# Substitutions in a helical minibinder against a YdhG-like protein

The starting design was a 70-residue minibinder with two helices, set against a bacterial YdhG-like domain-containing protein. All structures and outcomes described here were predicted by computation, and none was measured in an experiment.

Target sequence, possibly one domain of the full protein: MVSSSAKTVDEYLSSLTPGREQTISTVRNLILGNLPSGFNEVMNWGMISYEIPLELSGPTYNGQPLLWVALSSQKQYCSLYLTGLYSSQDQLEDFQARWAARGLKLDMGKSCIRFKAFDDLPADLIAEVIRSKTPERAIDMISLARGQRRE

Starting binder sequence: SEEEEEEERMLEELFEQIMYWQQILLVLMRMAAKSGDPELAEQVKKLEKQINMMEAMYRRMQKRMERRRQ

Backbone model:
Amino acid sequence: MVSSSAKTVDEYLSSLTPGREQTISTVRNLILGNLPSGFNEVMNWGMISYEIPLELSGPTYNGQPLLWVALSSQKQYCSLYLTGLYSSQDQLEDFQARWAARGLKLDMGKSCIRFKAFDDLPADLIAEVIRSKTPERAIDMISLARGQRRE
Amino acid sequence: SEEEEEEERMLEELFEQIMYWQQILLVLMRMAAKSGDPELAEQVKKLEKQINMMEAMYRRMQKRMERRRQ
């Protein structure tokens, strides 16, 4: 199901086929086990979304909490979105090289990692990247983008 | 249906574009703030408007698909 109308993550998971539910739940657990505290897990954009609260980040350019990680079941595959990975060419190239070093095929969309099964993913690399996505980095990105300064 | 499948593909592509350009926007905003360059500031405003338009389009398509399924 692409772009779900589910209001809770449990509702979303229940709407999936058993195989997709298992795959998405396994990746969700990888995210929950490694994402630093400070983010809200919500349904947004029709998918499982991890957002930094406006109370923590301050105002954003569009008035919405910044989407930091997202996970969805699409018709032909699943998609994992990692904000910040694509904003630095050096980080992206390092990620791609480390993925290739594990002998796995990397299927990237324009802003996502596509996969059909958990075993398609190098779980250790994904966990490491997710652990590095701290609320401090999200706050810095938002604050510096607005030009706000401490004085 | 084939129309529904094409709409789903379009929605996914639009979201990927939104996420891609949002990341670029944040970098561009940081560069504009650091440099004080009015040309970069103008590019930030143009990209922000384009992303907001894509987000509005996404939400409209999403609601249309939700209603069709009901």

Helix 1 supplied most of the interface. Its Phe15 lay against target Trp45, Met47, Leu67 and Tyr81, while its Glu5 and Glu16 formed salt bridges with target Lys75 and Arg114, respectively. Farther along, binder Leu26, Met29 and Arg30 met the target helix bearing Met141, Leu144 and Ala145. Helix 2 touched target Trp45 and Tyr61 and reached the target's N-terminal loop.

Each step altered the incumbent, the best design so far, and was compared with it.

## 1. Leu25→Met

Predicted binding was unchanged by Leu25→Met in helix 1. Both side chains rested on target Tyr61, suggesting that either aliphatic shape could cover this part of the ring. The starting design remained the incumbent.

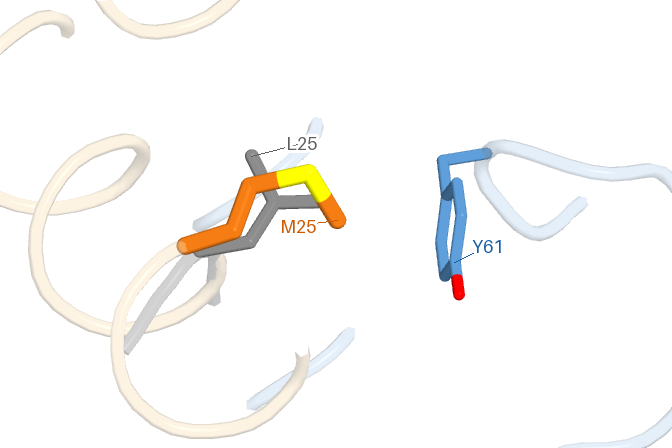
Leu25→Met beside target Tyr61, with the old side chain in gray, the new one in orange and the target residue in blue. Each close-up shows one of several predicted models, with close polar atoms joined by dashes; the text goes by what most predictions agree on, which may be fewer bonds.

## 2. Glu55→Gln and Tyr58→Asp

With Glu55→Gln and Tyr58→Asp in helix 2, the design scored far below the incumbent and was dropped. Gln55 preserved the contact with target Trp45 and the hydrogen bonds to target Tyr61 and Asn62. Asp58 still touched Trp45 but lacked the tyrosine's hydrogen bond to its backbone, and binder Arg59 lost hold of target Asn44 and Trp45. A short carboxylate may have been costly beside the indole ring, although the pairing left neither substitution individually to blame.

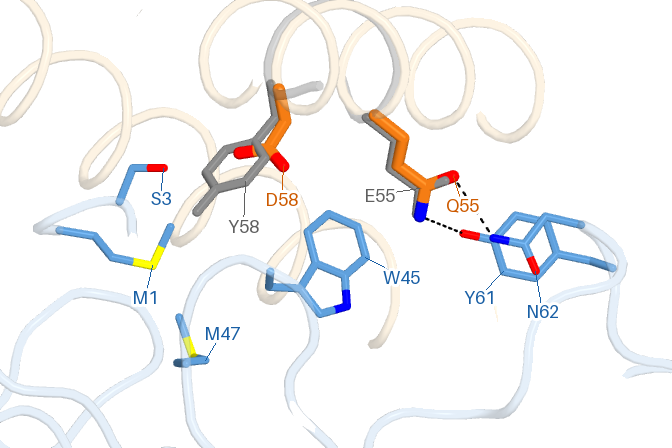
Glu55→Gln and Tyr58→Asp with target Trp45, Met47, Tyr61 and Asn62.

## 3. Glu8→Gln

Glu8→Gln, early in helix 1, left predicted affinity about the same. Glutamate had leaned on target Val2, whereas glutamine only grazed Met1 and Val2 in that loop. The charge appeared to matter little in this background, and the substitution was not kept.

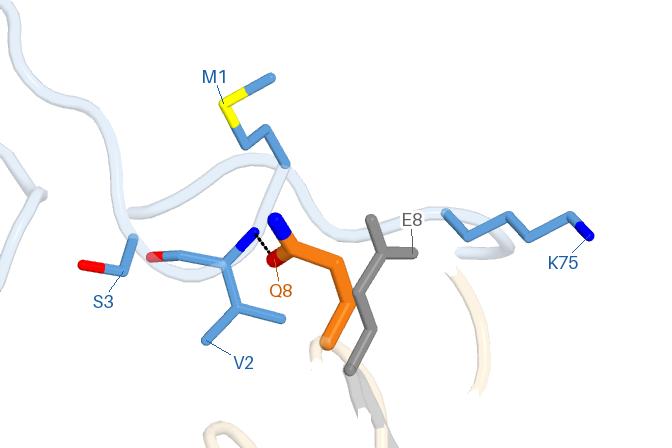
Glu8→Gln near target Met1, Val2, Ser3 and Lys75.

## 4. Phe15→Tyr and Gln23→Val

Combining Phe15→Tyr and Gln23→Val in helix 1 made predicted binding much weaker. Tyr15 stayed against target Trp45, Met47 and Tyr81 but lost Leu67. Val23 could not reproduce the glutamine's hydrogen bonds to the backbone of target Gly84 and Tyr86, and only brushed that region. Binder Gln17 also parted from target Lys110, and target Tyr61 lost its contact with binder Ile51 and its hydrogen bond to binder Glu55.

A hydroxyl in a hydrophobic patch, the missing amide, or both could have been responsible. The incumbent stood.

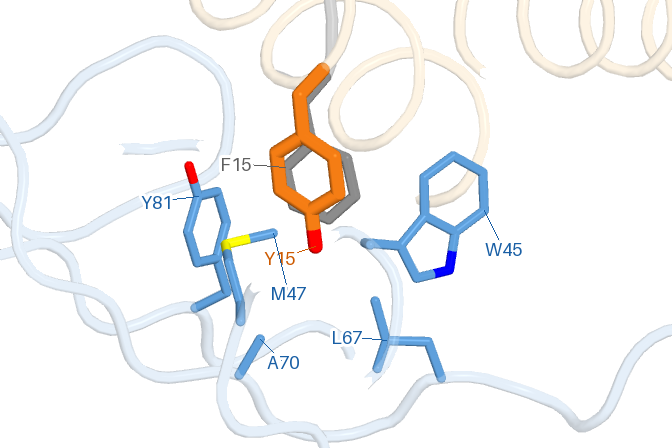
Phe15→Tyr among target Trp45, Met47, Leu67, Ala70 and Tyr81.

## 5. Glu12→Arg and Leu26→Tyr

Predicted binding improved when Glu12→Arg and Leu26→Tyr were made together in helix 1. Leu26 had reached only target Met141, while Tyr26 also met target Tyr61, Leu66 and Ala145, spanning loop and helix. Arg12 retained target Gln74 and gained Val2, but gave up the contact and hydrogen bond with Tyr77. Elsewhere, binder Glu8 left target Val2, and binder Glu16 lost a hydrogen bond to the backbone of target Lys110.

Broader packing by the aromatic ring was a plausible source of the gain, but neither substitution was tested alone. Both were carried forward in the new incumbent.

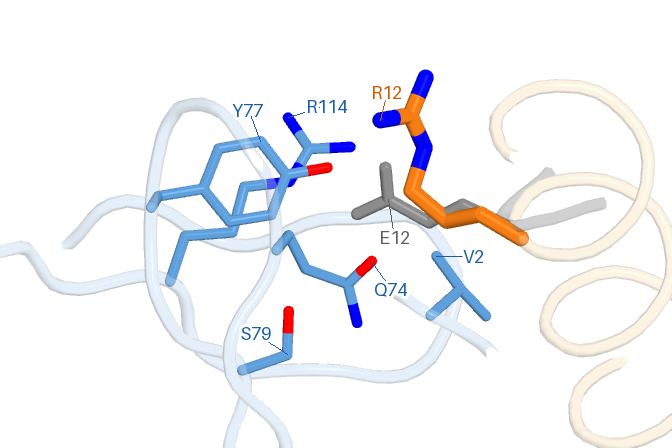
Glu12→Arg with target Val2, Gln74, Tyr77, Ser79 and Arg114.

## 6. Glu16→Arg

After Glu16→Arg in helix 1, predicted affinity decreased sharply. The backbone of Glu16 had hydrogen-bonded to target Ser111. Arg16 lost that bond and brought a positive charge close to target Arg114, the glutamate's salt-bridge partner in the starting design. Binder Gln17 and Tyr20 came away from target Lys110, as did binder Tyr26 from target Ala145. Repulsion between the arginines probably unsettled the helix's seating, and Glu16 was retained.

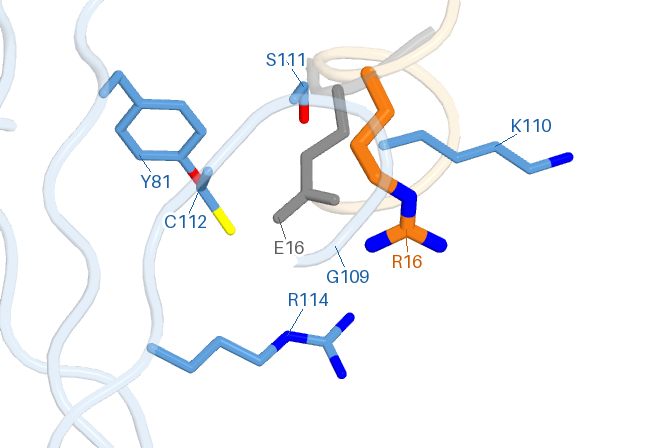
Glu16→Arg facing target Tyr81, Lys110, Ser111 and Arg114.

## 7. Ala41→Val

The helix 2 substitution Ala41→Val scored level with the incumbent and was set aside. Neither residue made lasting contact with the target, so the extra hydrophobic bulk presumably had little to act on. Binder Arg12 picked up a contact with target Tyr77, without evident benefit.

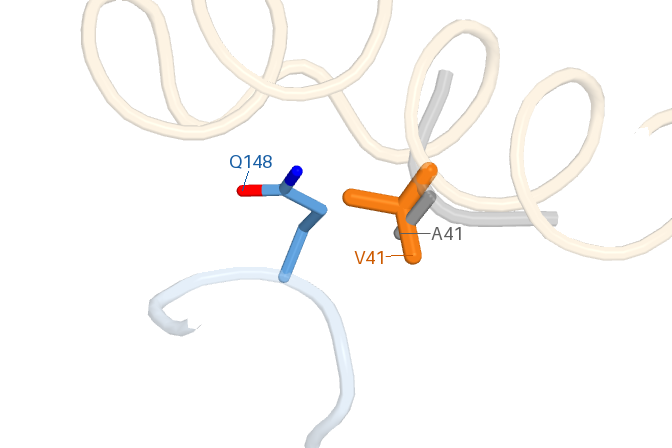
Ala41→Val shown with target Gln148.

## 8. Tyr20→Ala and Met29→Ile

Tyr20→Ala and Met29→Ile, both in helix 1, reduced predicted binding. Ala20 still touched target Lys110, and Ile29 added target Leu144 to the existing contact with Ala145. Binder Met19, Val27 and Glu48 gained contacts, but binder Gln17 lost target Lys110, and binder Gln22 and Tyr26 no longer rested on target Tyr61.

Removing a broad ring or introducing a β-branched residue may have shifted the helix unfavorably. The two effects could not be separated, and neither substitution was kept.

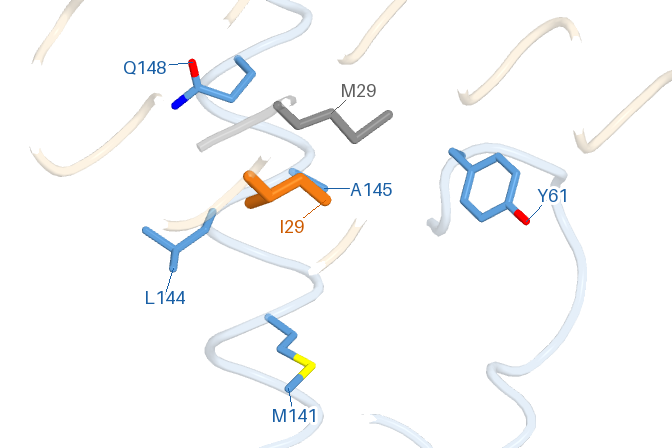
Met29→Ile near target Tyr61, Met141, Leu144 and Ala145.

## 9. Tyr26→Trp and Glu48→Met

This step paired Tyr26→Trp in helix 1 with Glu48→Met in helix 2, and it scored below the incumbent. Trp26 held on to target Leu66, Met141 and Ala145 but traded Tyr61 for Thr83. Met48 lay against target Tyr61 just as glutamate had. The larger indole may have fitted less well between loop and helix, though a cost from methionine could not be excluded. Both substitutions were discarded.

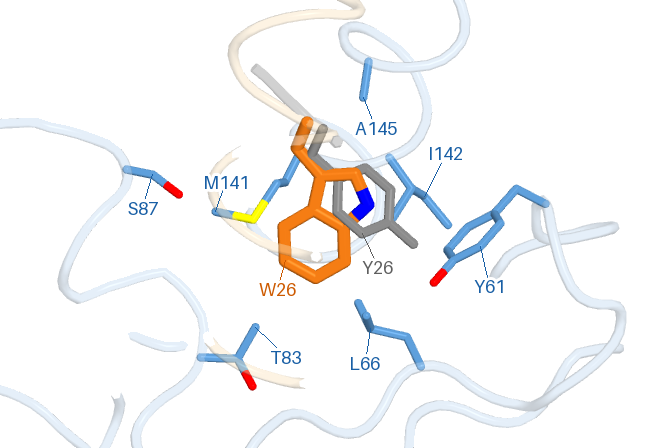
Tyr26→Trp among target Tyr61, Leu66, Thr83, Met141 and Ala145.

## 10. Arg30→Met and Arg59→Lys

With Arg30→Met in helix 1 and Arg59→Lys in helix 2, predicted binding was weaker. Position 30 switched from target Leu144 to Met141, and binder Tyr26 lost target Ala145. Lys59 maintained both the hydrogen bond to target Asn44 and the contact with Trp45. The visible changes clustered around position 30, but lysine's smaller charged group might also have made similar contacts less effectively. The incumbent kept both arginines.

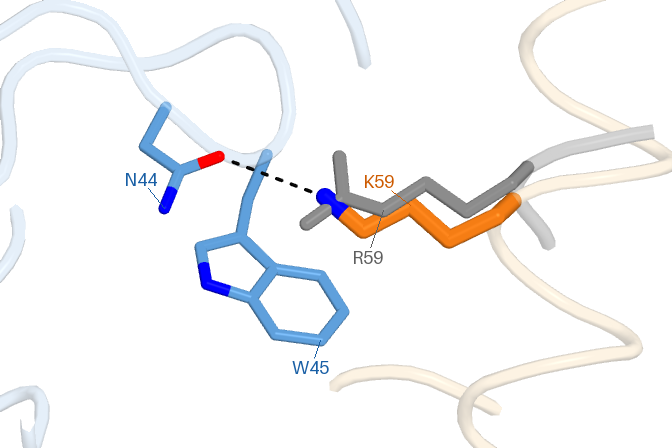
Arg59→Lys beside target Asn44 and Trp45.

## 11. Glu66→Gln

Glu66→Gln, near the end of helix 2, increased predicted affinity. Glutamate had simply rested against target Ser5, whereas glutamine also hydrogen-bonded to the backbone of target Ser3 and Ser4. Binder Glu8 gained hydrogen bonds to the backbone of target Val2 and Ser3 and to the Ser3 side chain, while binder Gln62 lost its bond to that serine.

Unlike a carboxylate, an amide can donate hydrogen bonds as well as accept them, which probably helped secure the target's N-terminal loop against both helices. Gln66 joined Arg12 and Tyr26 in the new incumbent.

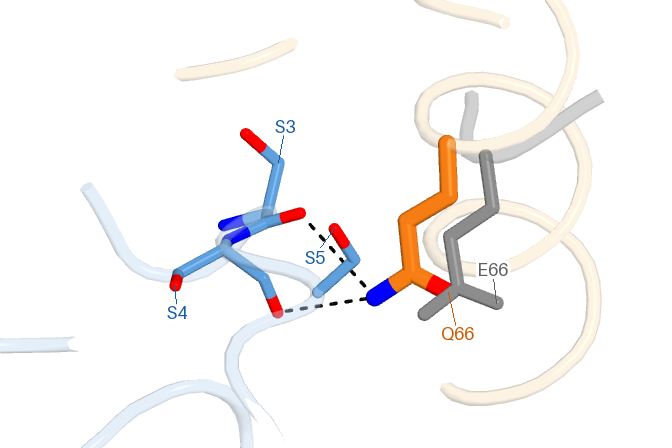
Glu66→Gln alongside target Ser3, Ser4 and Ser5.

## 12. Ala33→Lys

Ala33→Lys, late in helix 1, left predicted binding unchanged. Alanine had skimmed target Leu144, Arg146 and Gly147, and the longer lysine settled against Gly147. This peripheral contact apparently added little, and the substitution was not adopted.

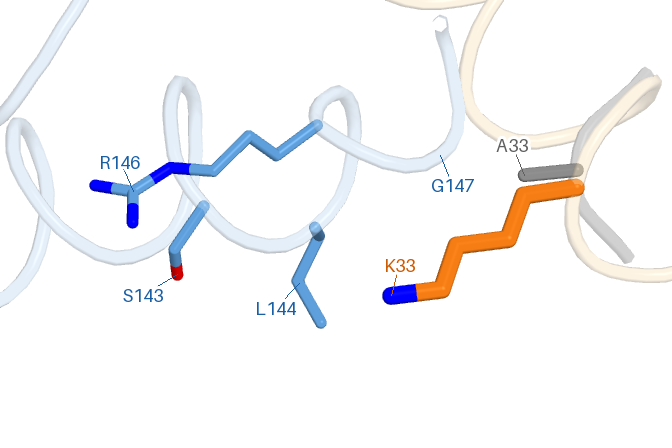
Ala33→Lys near target Ser143, Leu144, Arg146 and Gly147.

## 13. Asn52→Ala

The design with Asn52→Ala in helix 2 scored about the same as the incumbent. Asparagine had made only glancing contact with target Tyr61 and Asn62, and alanine made none that persisted. The amide seemed dispensable, but its removal brought no gain and was not carried forward.

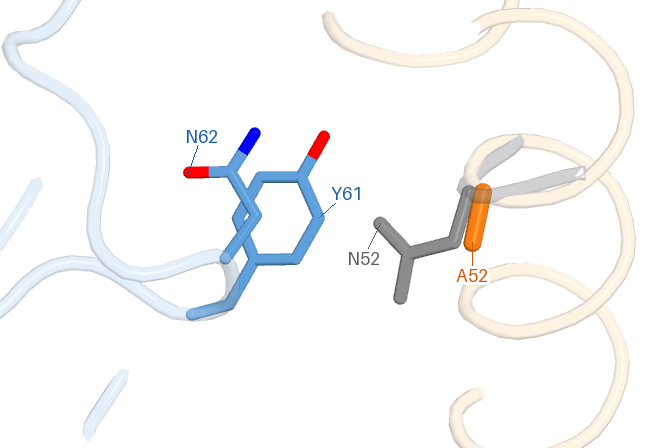
Asn52→Ala with target Tyr61 and Asn62.

## 14. Glu48→Val and Asn52→Ala

When Glu48→Val accompanied Asn52→Ala in helix 2, predicted affinity held steady. Val48 took over the glutamate's contact with target Tyr61, and Ala52 again had no stable partner. Position 48 thus appeared not to need a negative charge, making loss of that charge an unlikely explanation for step 9. The incumbent stayed in place.

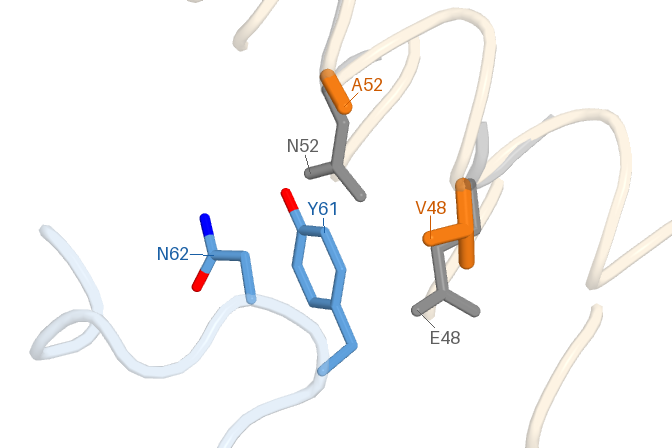
Glu48→Val and Asn52→Ala beside target Tyr61 and Asn62.

## 15. Ala32→Tyr

Introducing Ala32→Tyr in helix 1 made no appreciable difference to predicted binding. Alanine had no consistent target contact, and even tyrosine only just reached target Arg149. The ring probably buried too little surface to help, and it was not retained.

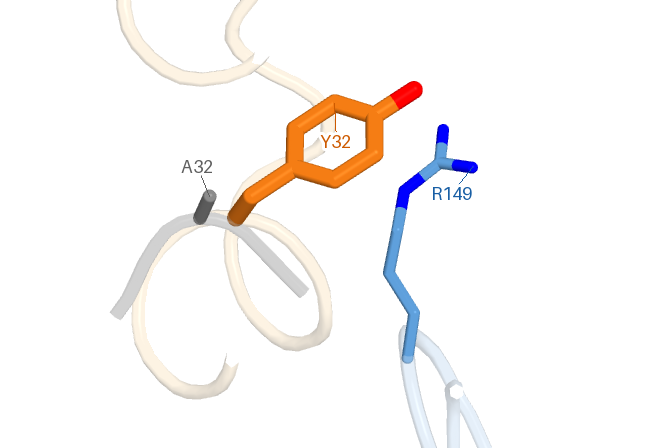
Ala32→Tyr near target Arg149.

## 16. Tyr58→Val

With Tyr58→Val in helix 2, predicted binding was essentially unchanged. Valine remained against target Trp45 without the hydrogen bond to its backbone, and binder Gln23 gained a hydrogen bond to the backbone of target Gly84. The tyrosine's bond therefore looked expendable here, suggesting that its loss alone did not explain step 2. The incumbent kept Tyr58.

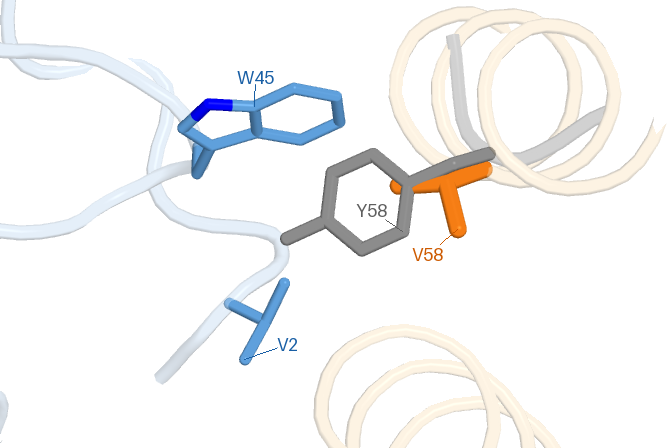
Tyr58→Val with target Val2 and Trp45.

## The final design and what the target wants

The best design came from step 11. It carried Glu12→Arg, Leu26→Tyr and Glu66→Gln, scored above the starting design and had a confidently predicted interface.

Final binder sequence: SEEEEEEERMLRELFEQIMYWQQILYVLMRMAAKSGDPELAEQVKKLEKQINMMEAMYRRMQKRMQRRRQ

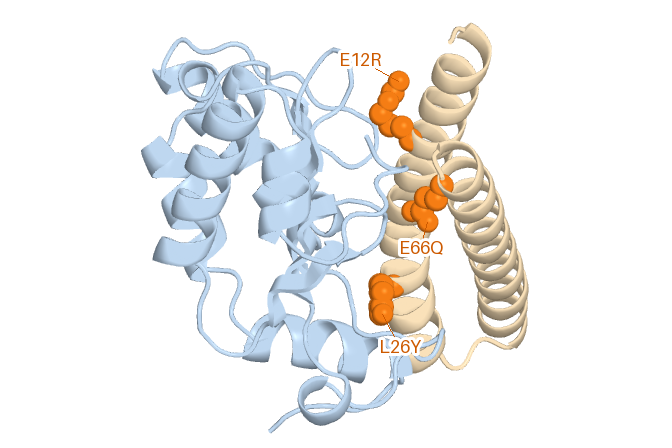
The final complex, with the target in pale blue, the binder in pale orange and the side chains that differ from the start as orange spheres.

The predictions favored a binder that covered two hydrophobic regions. Binder Phe15 occupied the patch formed by target Trp45, Met47, Leu67 and Tyr81, while binder Tyr26, which arrived together with Arg12, linked target Tyr61 and Leu66 to the Met141 helix. At binder position 58, either tyrosine or valine served against target Trp45.

Around these regions, the favored side chains were polar and matched to their partners: binder Glu16 opposite target Arg114, Gln23 at the backbone of target Tyr86, and Gln66 at the backbone of the target's N-terminal loop. Binder Glu55 and Arg59 supplied further hydrogen bonds. Binder positions 8, 25, 32, 33, 41 and 52 tolerated the substitutions tried without gain, as did position 48 with valine.

The clearest thing to avoid, by these predictions, was a positive charge at binder position 16. They also strongly disfavored Gln55 with Asp58 and Tyr15 with Val23, and less severely Ala20 with Ile29, Trp26 with Met48, and Met30 with Lys59, each judged only as a pair.